Researcher: The target is a putative C-type lectin from Clostridium: MDEILRVAKKIKELEECGEIRLVYRDDIGANAFVMSNLDKYVIVVNSSLSYEQQIKEIWHEAKHICSHLNTDYSLKEAEDEANSFADKAINFVRSHNYEF

The starting nanobody, numbered sequentially along its chain, is: QVQLQESGGGLVQPGSSLRLSCAASGFSFSKSNMHWVRQAPGKGPEWVSIIRAEGGITNYATSVKGRFSISRDNPSKTLYLQMNSLRPEDSAVYYCARERPGILEALEGYNFDYRGQGTQVTVSS

The two are predicted to dock like this:
């Protein structure tokens, strides 16, 4: 819970400063990835994924932005942590469906 | 002010087709991601489909994929849902909805800021 809120807060701050974009593409050969340059980020999401999988992948890449870039994490450690985090985050989203 | 008005619902037999329309006004329709959501009596809302502003990219709930088709006409500010091979479990009030913009809002999923009054679809033998 605290980590979900921390990541969401960081993403909000980046968006407010114009330092992050979200892009959907159907021909990227992966589920998602992040591009970064000088602390500006683009999250690219495979638009062929289901709607919920797209949300999960955005959380996955947001975790990398917040926790893994410029750190001592190995590639395996970073991916394992991002996968575990994204699994928890999507379950949180599912449990908080909005009412009309 | 933002307005969304659904129409085209009705009472039909299983296997029938219907085309729903959603007339939009009061906002930049062409720049908005738009959704269909349905709600059966006594149940929570169920997401049905999205069409994104950029590239016209579409996606569907698994329960309707292959039977329903979402489309939009930006000049007339109209969203459509073509429903084929209708089943009794498709019976619901159908709403069009505008997605709240933002990456944080995308992270939260199912984040709509406006919807219409709805149009009733009833499928019964």
């Amino acid at each position: 819970m605290d980590e979900i809120l921390r990541v969401a807060k960081k993403i909000k701050e980046l968006e407010e400063c114009g330092e992050i974009r979200l892009v959907y593409r159907d021909d990227i050969g992966a589920n998602a990835f992040v591009m970064s340059n000088l602390d500006k980020y683009v999250i690219v999401v495979n638009s062929s994924l289901s709607y919920e999988q797209q949300i999960k992948e955005i959380w996955h890449e947001a975790k990398h932005i917040c926790s893994h870039l410029n750190t001592d994490y190995s590639l395996k450690e970073a991916e394992d942590e991002a996968n575990s985090f994204a699994d928890k985050a999507i379950n949180f989203v599912r449990s908080h469906n909005y009412e009309f | 002010q933002v307005q969304l008005q659904e129409s085209g619902g009705g009472l039909v037999q299983p296997g029938s087709s219907l085309r729903l329309s959603c007339a939009a006004s009061g906002f930049s329709f062409s720049k908005s991601n738009m959704h269909w959501v349905r709600q059966a009596p006594g149940k929570g809302p169920e997401w049905v489909s999205i069409i994104r502003a950029e590239g016209g990219i579409t996606n569907y709930a698994t329960s309707v994929k292959g039977r329903f088709s979402i489309s939009r006409d930006n000049p007339s500010k109209t969203l459509y849902l073509q429903m084929n091979s209708l089943r009794p479990e498709d019976s619901a009030v159908y709403y069009c909805a505008r997605e709240r913009p933002g990456i944080l809002e995308a992270l939260e999923g199912y984040n709509f800021d406006y919807r219409g009054q709805g149009t009733q679809v009833t499928v019964s033998s």

Modeller: All structures and binding outcomes here are computed predictions, not experimental measurements.

Researcher: What does L104T+Y110W do in the binder's CDR3?

Modeller: It scores below the start. Leu104 lies against the target's Ala8 and Lys12, whereas threonine hydrogen-bonds to target Glu15. Tryptophan at 110 still touches target Tyr51 and Glu52, but trades Tyr98 for Ile55 and loses the tyrosine's hydrogen bond to Glu52. Either substitution could be responsible, and the start remains the working design.

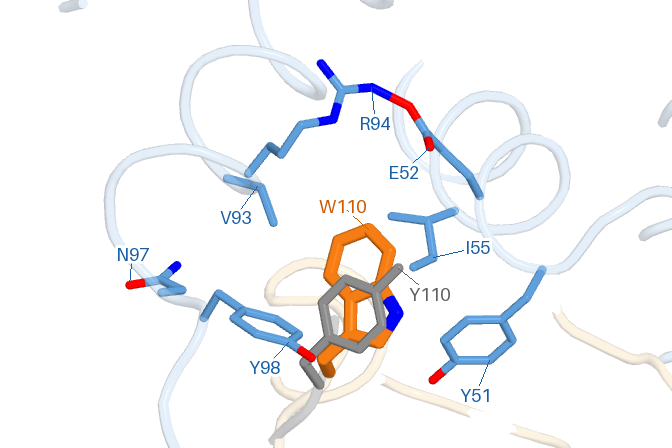
Y110W near target Tyr51, Glu52, Ile55 and Tyr98, with the old side chain gray, the new one orange and target residues blue. The close-ups each come from a single predicted structure, whose polar contacts are dashed; the text follows the consensus of the predictions, so the two can differ.

Researcher: How about I57L+D113A?

Modeller: Predicted affinity falls, so neither is kept. Ile57 in CDR2 rests on target Ser47, while Asp113 in CDR3 has no consistent partner on the target. The variant cannot be placed reliably, which leaves the cause open.

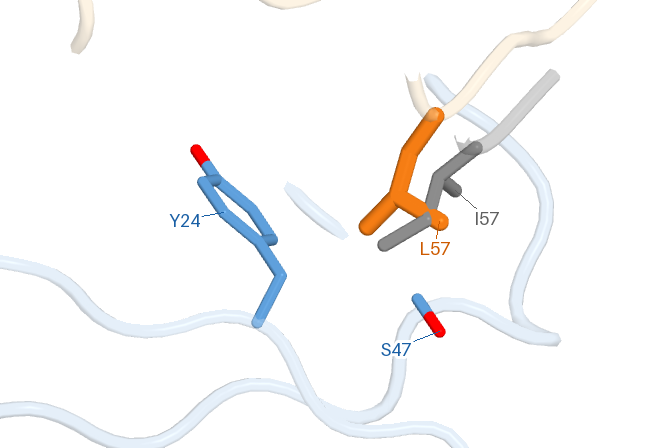
I57L beside target Tyr24 and Ser47.

Researcher: And E108L, in CDR3?

Modeller: Computed binding goes up sharply, and this becomes the working design. Glutamate only grazes target Val93; leucine brushes both Phe92 and Val93, and the binder's framework Tyr95 gains contact with target Phe100. Such light contacts hardly explain so large a gain. Plausibly, it helps to remove a charge that is costly to shield from water beside a hydrophobic patch.

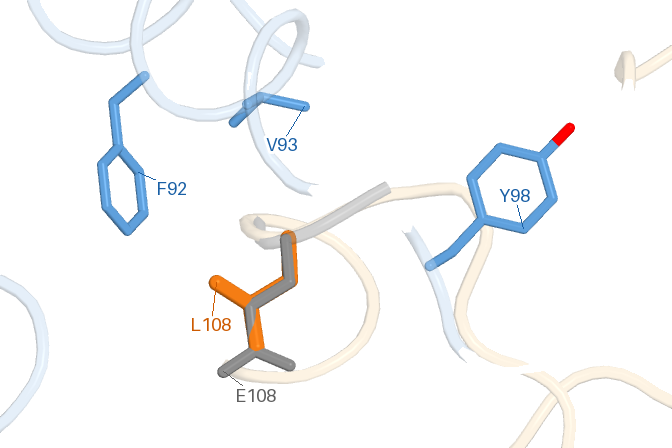
E108L with target Phe92, Val93 and Tyr98.

Researcher: What happens with A106P in the same loop?

Modeller: It is predicted to be very damaging and is dropped. Alanine lightly touches target Leu22, Tyr24, Ile55 and Ile58, while proline holds no lasting contact. Its neighbours shift too: binder Leu104 leaves target Lys12 for Ile11 and Trp59, and binder Leu107 loses target Ile11. Proline's restricted backbone may be reshaping the loop.

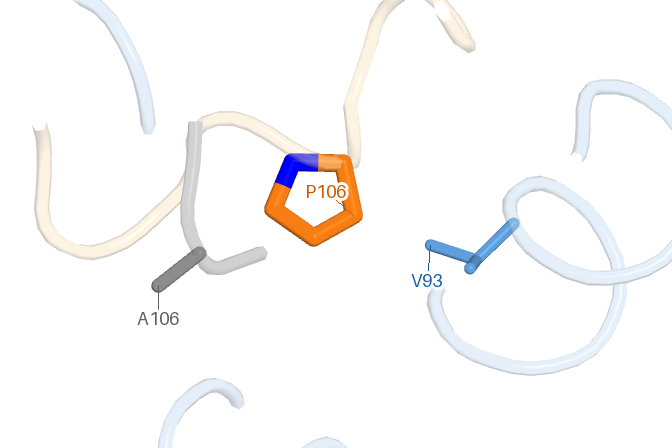
A106P near target Val93, with the old binder laid onto the new pose.

Researcher: What about S28T, in CDR1?

Modeller: It is predicted to be tolerated, with essentially no change, and Ser28 stays. Neither side chain steadily engages the target. Binder Phe112 loses its contact with target Tyr98 at no apparent cost.

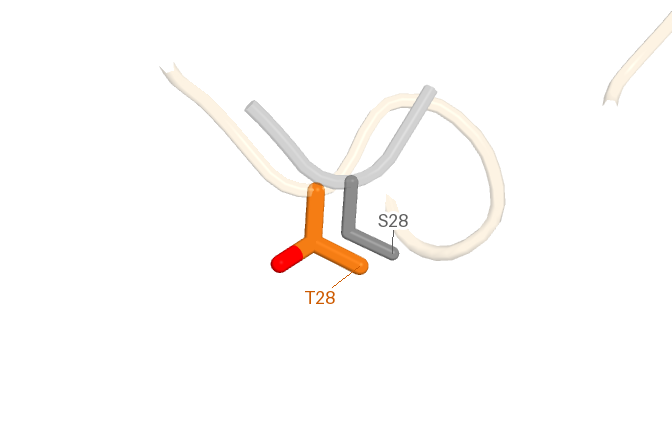
S28T, with no target residue close enough to draw.

Researcher: How does R52I+E99Q fare?

Modeller: Predicted affinity rises, and both enter the working design. In CDR2, isoleucine retains Arg52's contact with target Tyr24 but gives up its hydrogen bond to Gln54. In CDR3, residue 99 skims target Tyr51 before and after. That tyrosine gains a hydrogen bond from the backbone of binder Gly109, while losing one from the Tyr110 backbone and its packing with binder His35. Binder Tyr110 also reaches target Asn97. This variant alone cannot assign the credit to either substitution.

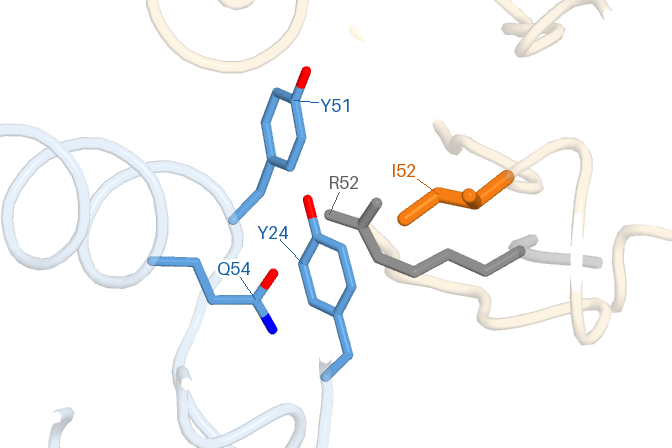
R52I among target Tyr24, Tyr51 and Gln54.

Researcher: What comes of G102A+L104I, both in CDR3?

Modeller: It scores far below the working design and is set aside. Gly102 sits just within reach of target Glu15, and Leu104 meets Ala8 and Lys12 on the same target helix. The variant has no dependable pose. An added methyl or a branch nearer the backbone might strain the loop, but the effects cannot be separated.

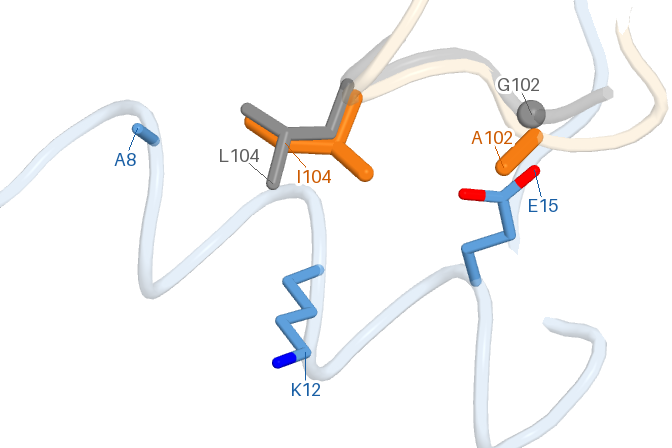
G102A+L104I beside target Ala8, Lys12 and Glu15.

Researcher: And G102H+I103W?

Modeller: Computed binding goes down steeply, so neither is retained. Binder Ile103 nestles among target Ile11, Glu15, Ile20, Arg21 and Leu22, with a backbone hydrogen bond to Glu15. Both replacements are much larger and could crowd this site, although their placement is too uncertain to tell.

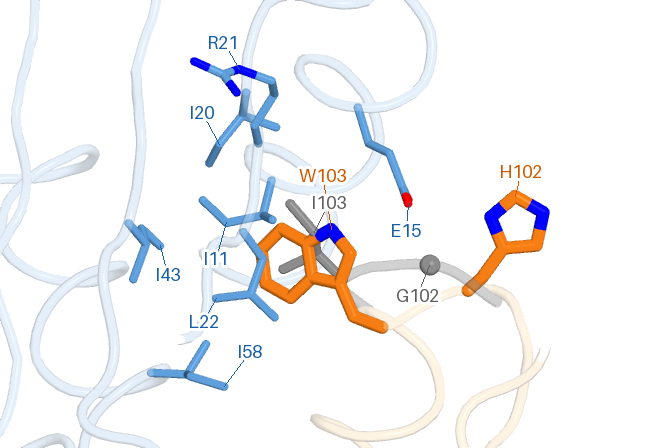
G102H+I103W with target Ile11, Glu15, Ile20, Arg21 and Leu22.

Researcher: What does H35L do in CDR1?

Modeller: It is expected to reduce affinity greatly, and His35 stays. In the working design, histidine only brushes target Tyr51. That faint contact does not explain the loss, and the leucine variant gives no trustworthy arrangement to compare.

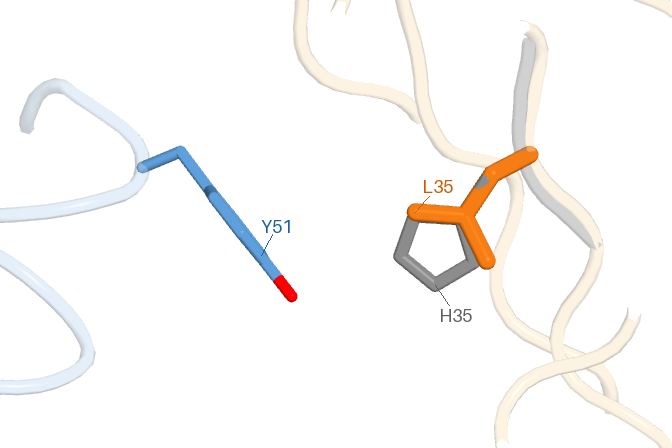
H35L near target Tyr51, with the variant laid onto the earlier design's pose.

Researcher: How about I52T+I57E, in CDR2?

Modeller: Predicted affinity falls a long way, and the pair is discarded. Both isoleucines lie against target Tyr24 in the working design. A small polar residue and a carboxylate would probably cover that ring less well, but the new contacts are unresolved.

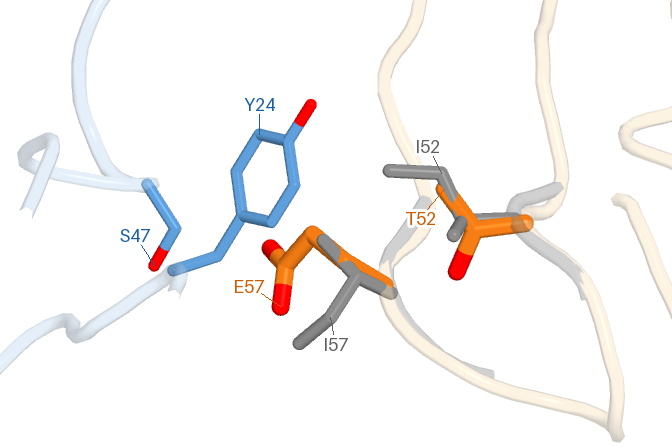
I52T+I57E near target Tyr24 and Ser47, with the variant laid onto the earlier design's pose.

Researcher: What does S28T do on this working design?

Modeller: Here it is predicted to be very damaging and is left out. Residue 28 still has no steady partner on the target, so the contacts offer no explanation. Since the same substitution is neutral earlier, this working design may be fragile in the predictions, which argues for caution about its other large losses.

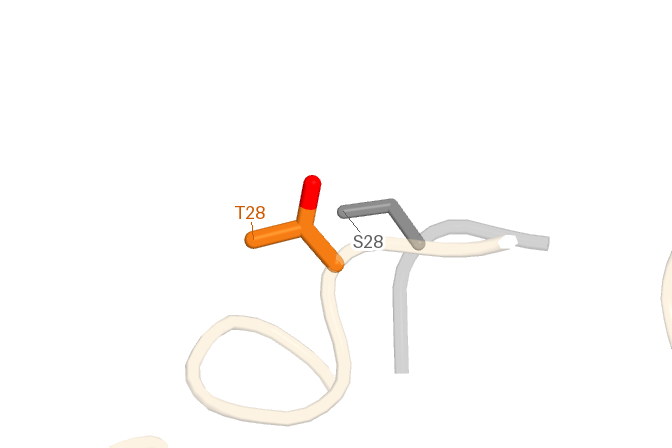
S28T, with no target residue within drawing range.

Researcher: And N59T, in CDR2?

Modeller: It scores far lower, so Asn59 remains. Asparagine hydrogen-bonds to the backbone of target Leu49 and leans on Tyr51. Threonine's shorter reach might break that bond, though the variant settles into no reliable pose that would confirm it.

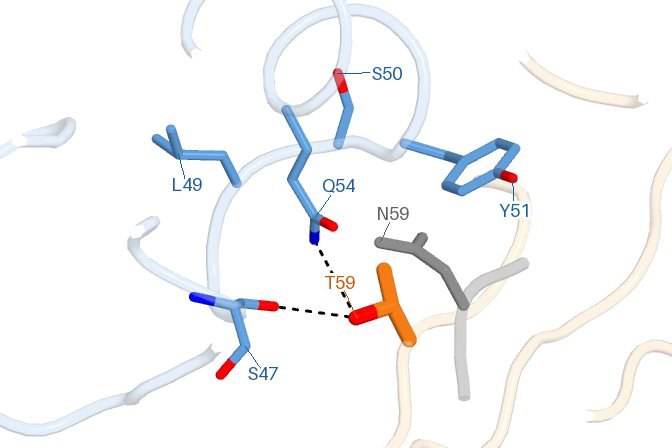
N59T beside target Leu49, Ser50 and Tyr51.

Researcher: What is the outcome for I52F+L107W?

Modeller: Computed binding drops heavily, and neither carries forward. Binder Ile52 touches target Tyr24. Leu107 in CDR3 fits against target Ile11, Ile58 and Trp59, and its backbone hydrogen-bonds to Trp59. The aromatic replacements may be too bulky, but the predicted complex is uncertain and neither can be singled out.

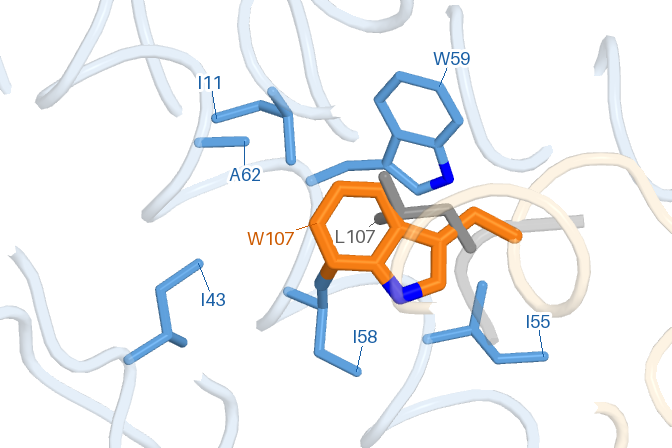
L107W among target Ile11, Ile58 and Trp59.

Researcher: How does H35F compare?

Modeller: It scores far below the working design, which keeps its histidine. The light touch on target Tyr51 gives way to an unresolved pose. Leucine and phenylalanine both lack histidine's polar nitrogens, so polarity may matter here, although a fragile background would also fit.

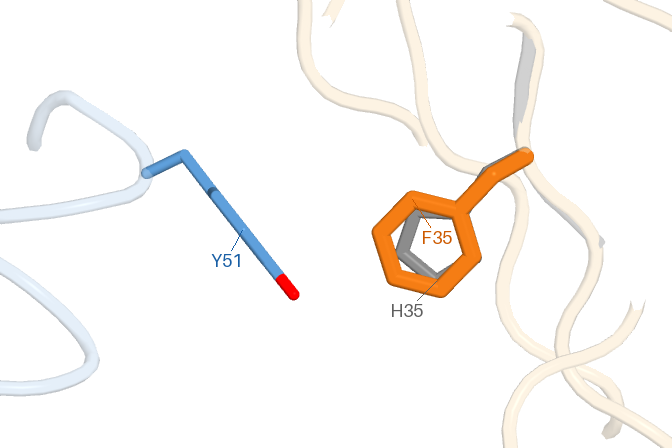
H35F near target Tyr51, with the variant laid onto the earlier design's pose.

Researcher: What about Y110D, in CDR3?

Modeller: It is expected to reduce affinity severely and is not adopted. Tyr110 spans target Tyr51, Glu52, Val93, Asn97 and Tyr98, and hydrogen-bonds to Glu52. Aspartate cannot be located with confidence, but it presumably forfeits the ring's broad packing and brings a negative charge near that glutamate.

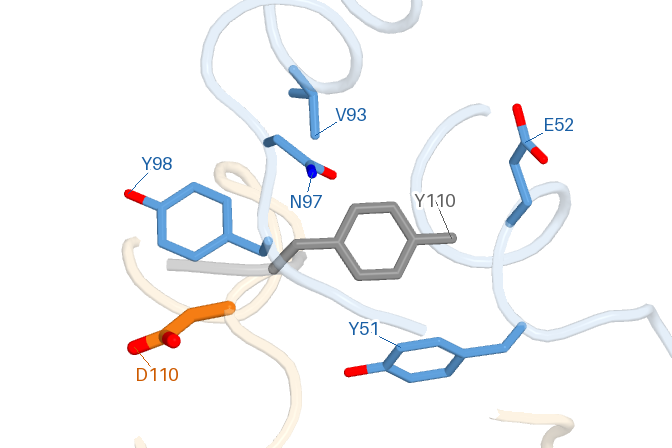
Y110D with target Tyr51, Glu52, Val93, Asn97 and Tyr98.

Researcher: And I52R, in CDR2?

Modeller: It is predicted to be advantageous and gives the new working design. Like isoleucine, arginine lies against target Tyr24, but it also hydrogen-bonds to Tyr24 and Gln54. Binder His35 regains its packing with target Tyr51. A long side chain with a polar tip seems to serve both needs of this site.

The design now differs from the earlier E108L design only by E99Q, and stands above it through successive gains. That points to Gln99 as the helpful half of R52I+E99Q, perhaps because it removes a charge near target Tyr51.

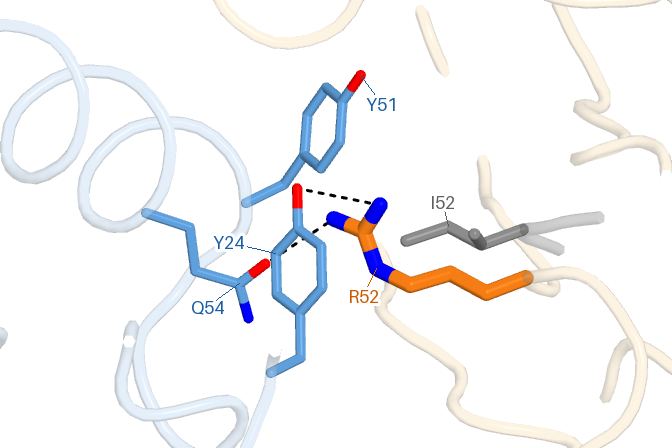
I52R among target Tyr24, Tyr51 and Gln54.

Researcher: How does S28T fare with Arg52 restored?

Modeller: Predicted affinity is about unchanged, and serine is kept. Again, neither residue holds a target contact. The substitution is neutral in both Arg52 backgrounds, which suggests its earlier penalty depends on the Ile52 design.

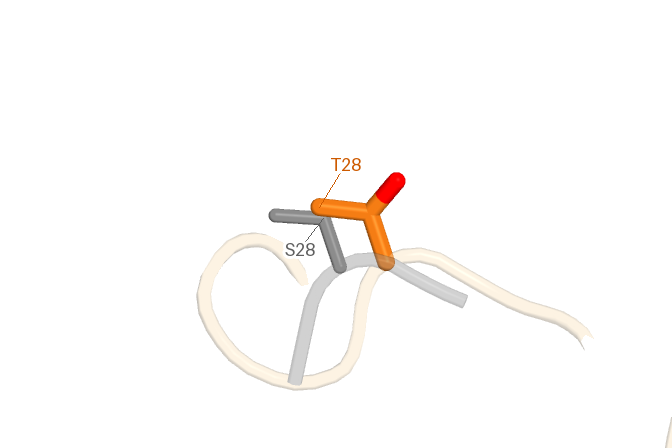
S28T, with no target residue near enough to show.

Researcher: What does I57L do by itself?

Modeller: It is predicted to be tolerated, scoring level with the working design, so Ile57 stays. Isoleucine touches target Ser47 and leucine touches Tyr24, apparently an even exchange. This casts suspicion on D113A in the earlier pair, though the background differs.

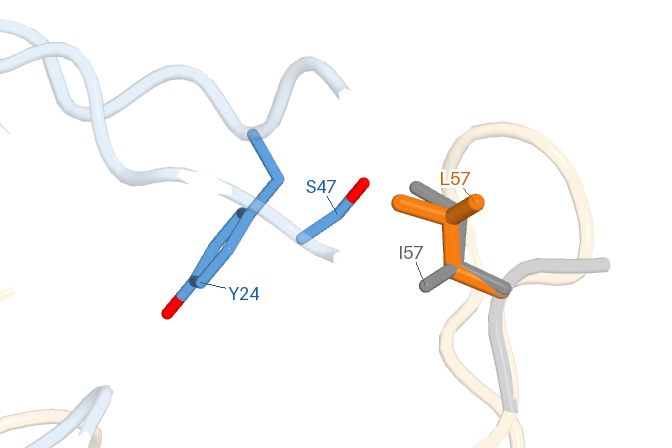
I57L beside target Tyr24 and Ser47.

Researcher: Which design is best overall?

Modeller: The one carrying E99Q+E108L, which scores far above the start and has a confidently predicted interface: QVQLQESGGGLVQPGSSLRLSCAASGFSFSKSNMHWVRQAPGKGPEWVSIIRAEGGITNYATSVKGRFSISRDNPSKTLYLQMNSLRPEDSAVYYCARQRPGILEALLGYNFDYRGQGTQVTVSS

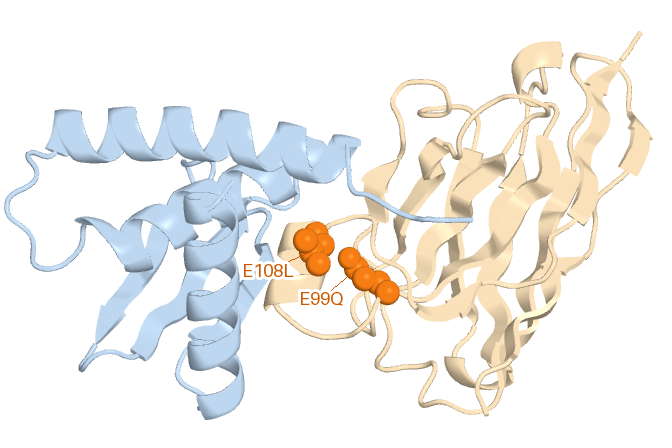
The whole final complex, with the target pale blue, the binder pale orange and the side chains changed by E99Q+E108L as orange spheres.

Researcher: What does this target want from a binder?

Modeller: The predictions favor aliphatic CDR3 side chains against the target's helices: Ile103 by target Ile11 and the adjoining strand, Leu104 on target Ala8 and Lys12, and Leu107 on target Ile58 and Trp59. Binder Tyr110 supplies a ring for target Tyr51 and Tyr98, plus a hydrogen bond to Glu52. At binder positions 99 and 108, they prefer neutral glutamine and hydrophobic leucine, respectively, to glutamate.

In CDR2 they favor hydrogen bonding, from Arg52 to target Tyr24 and Gln54 and from Asn59 to the target's Leu49 backbone, while position 57 accepts isoleucine or leucine. Binder His35, Trp47 and Ile50 surround target Tyr51. Binder Phe112 and framework residues Val37, Pro45, Tyr95 and Arg115 cover the target's tail around Phe100, though no variant tests them.

They disfavor proline at binder position 106, aspartate at 110, threonine at 59, leucine or phenylalanine at 35, and the pairs that add bulk at 102 and 103 or at 52 and 107. Apart from the proline, those warnings come from the apparently fragile Ile52 design, so the penalties may be smaller in another background.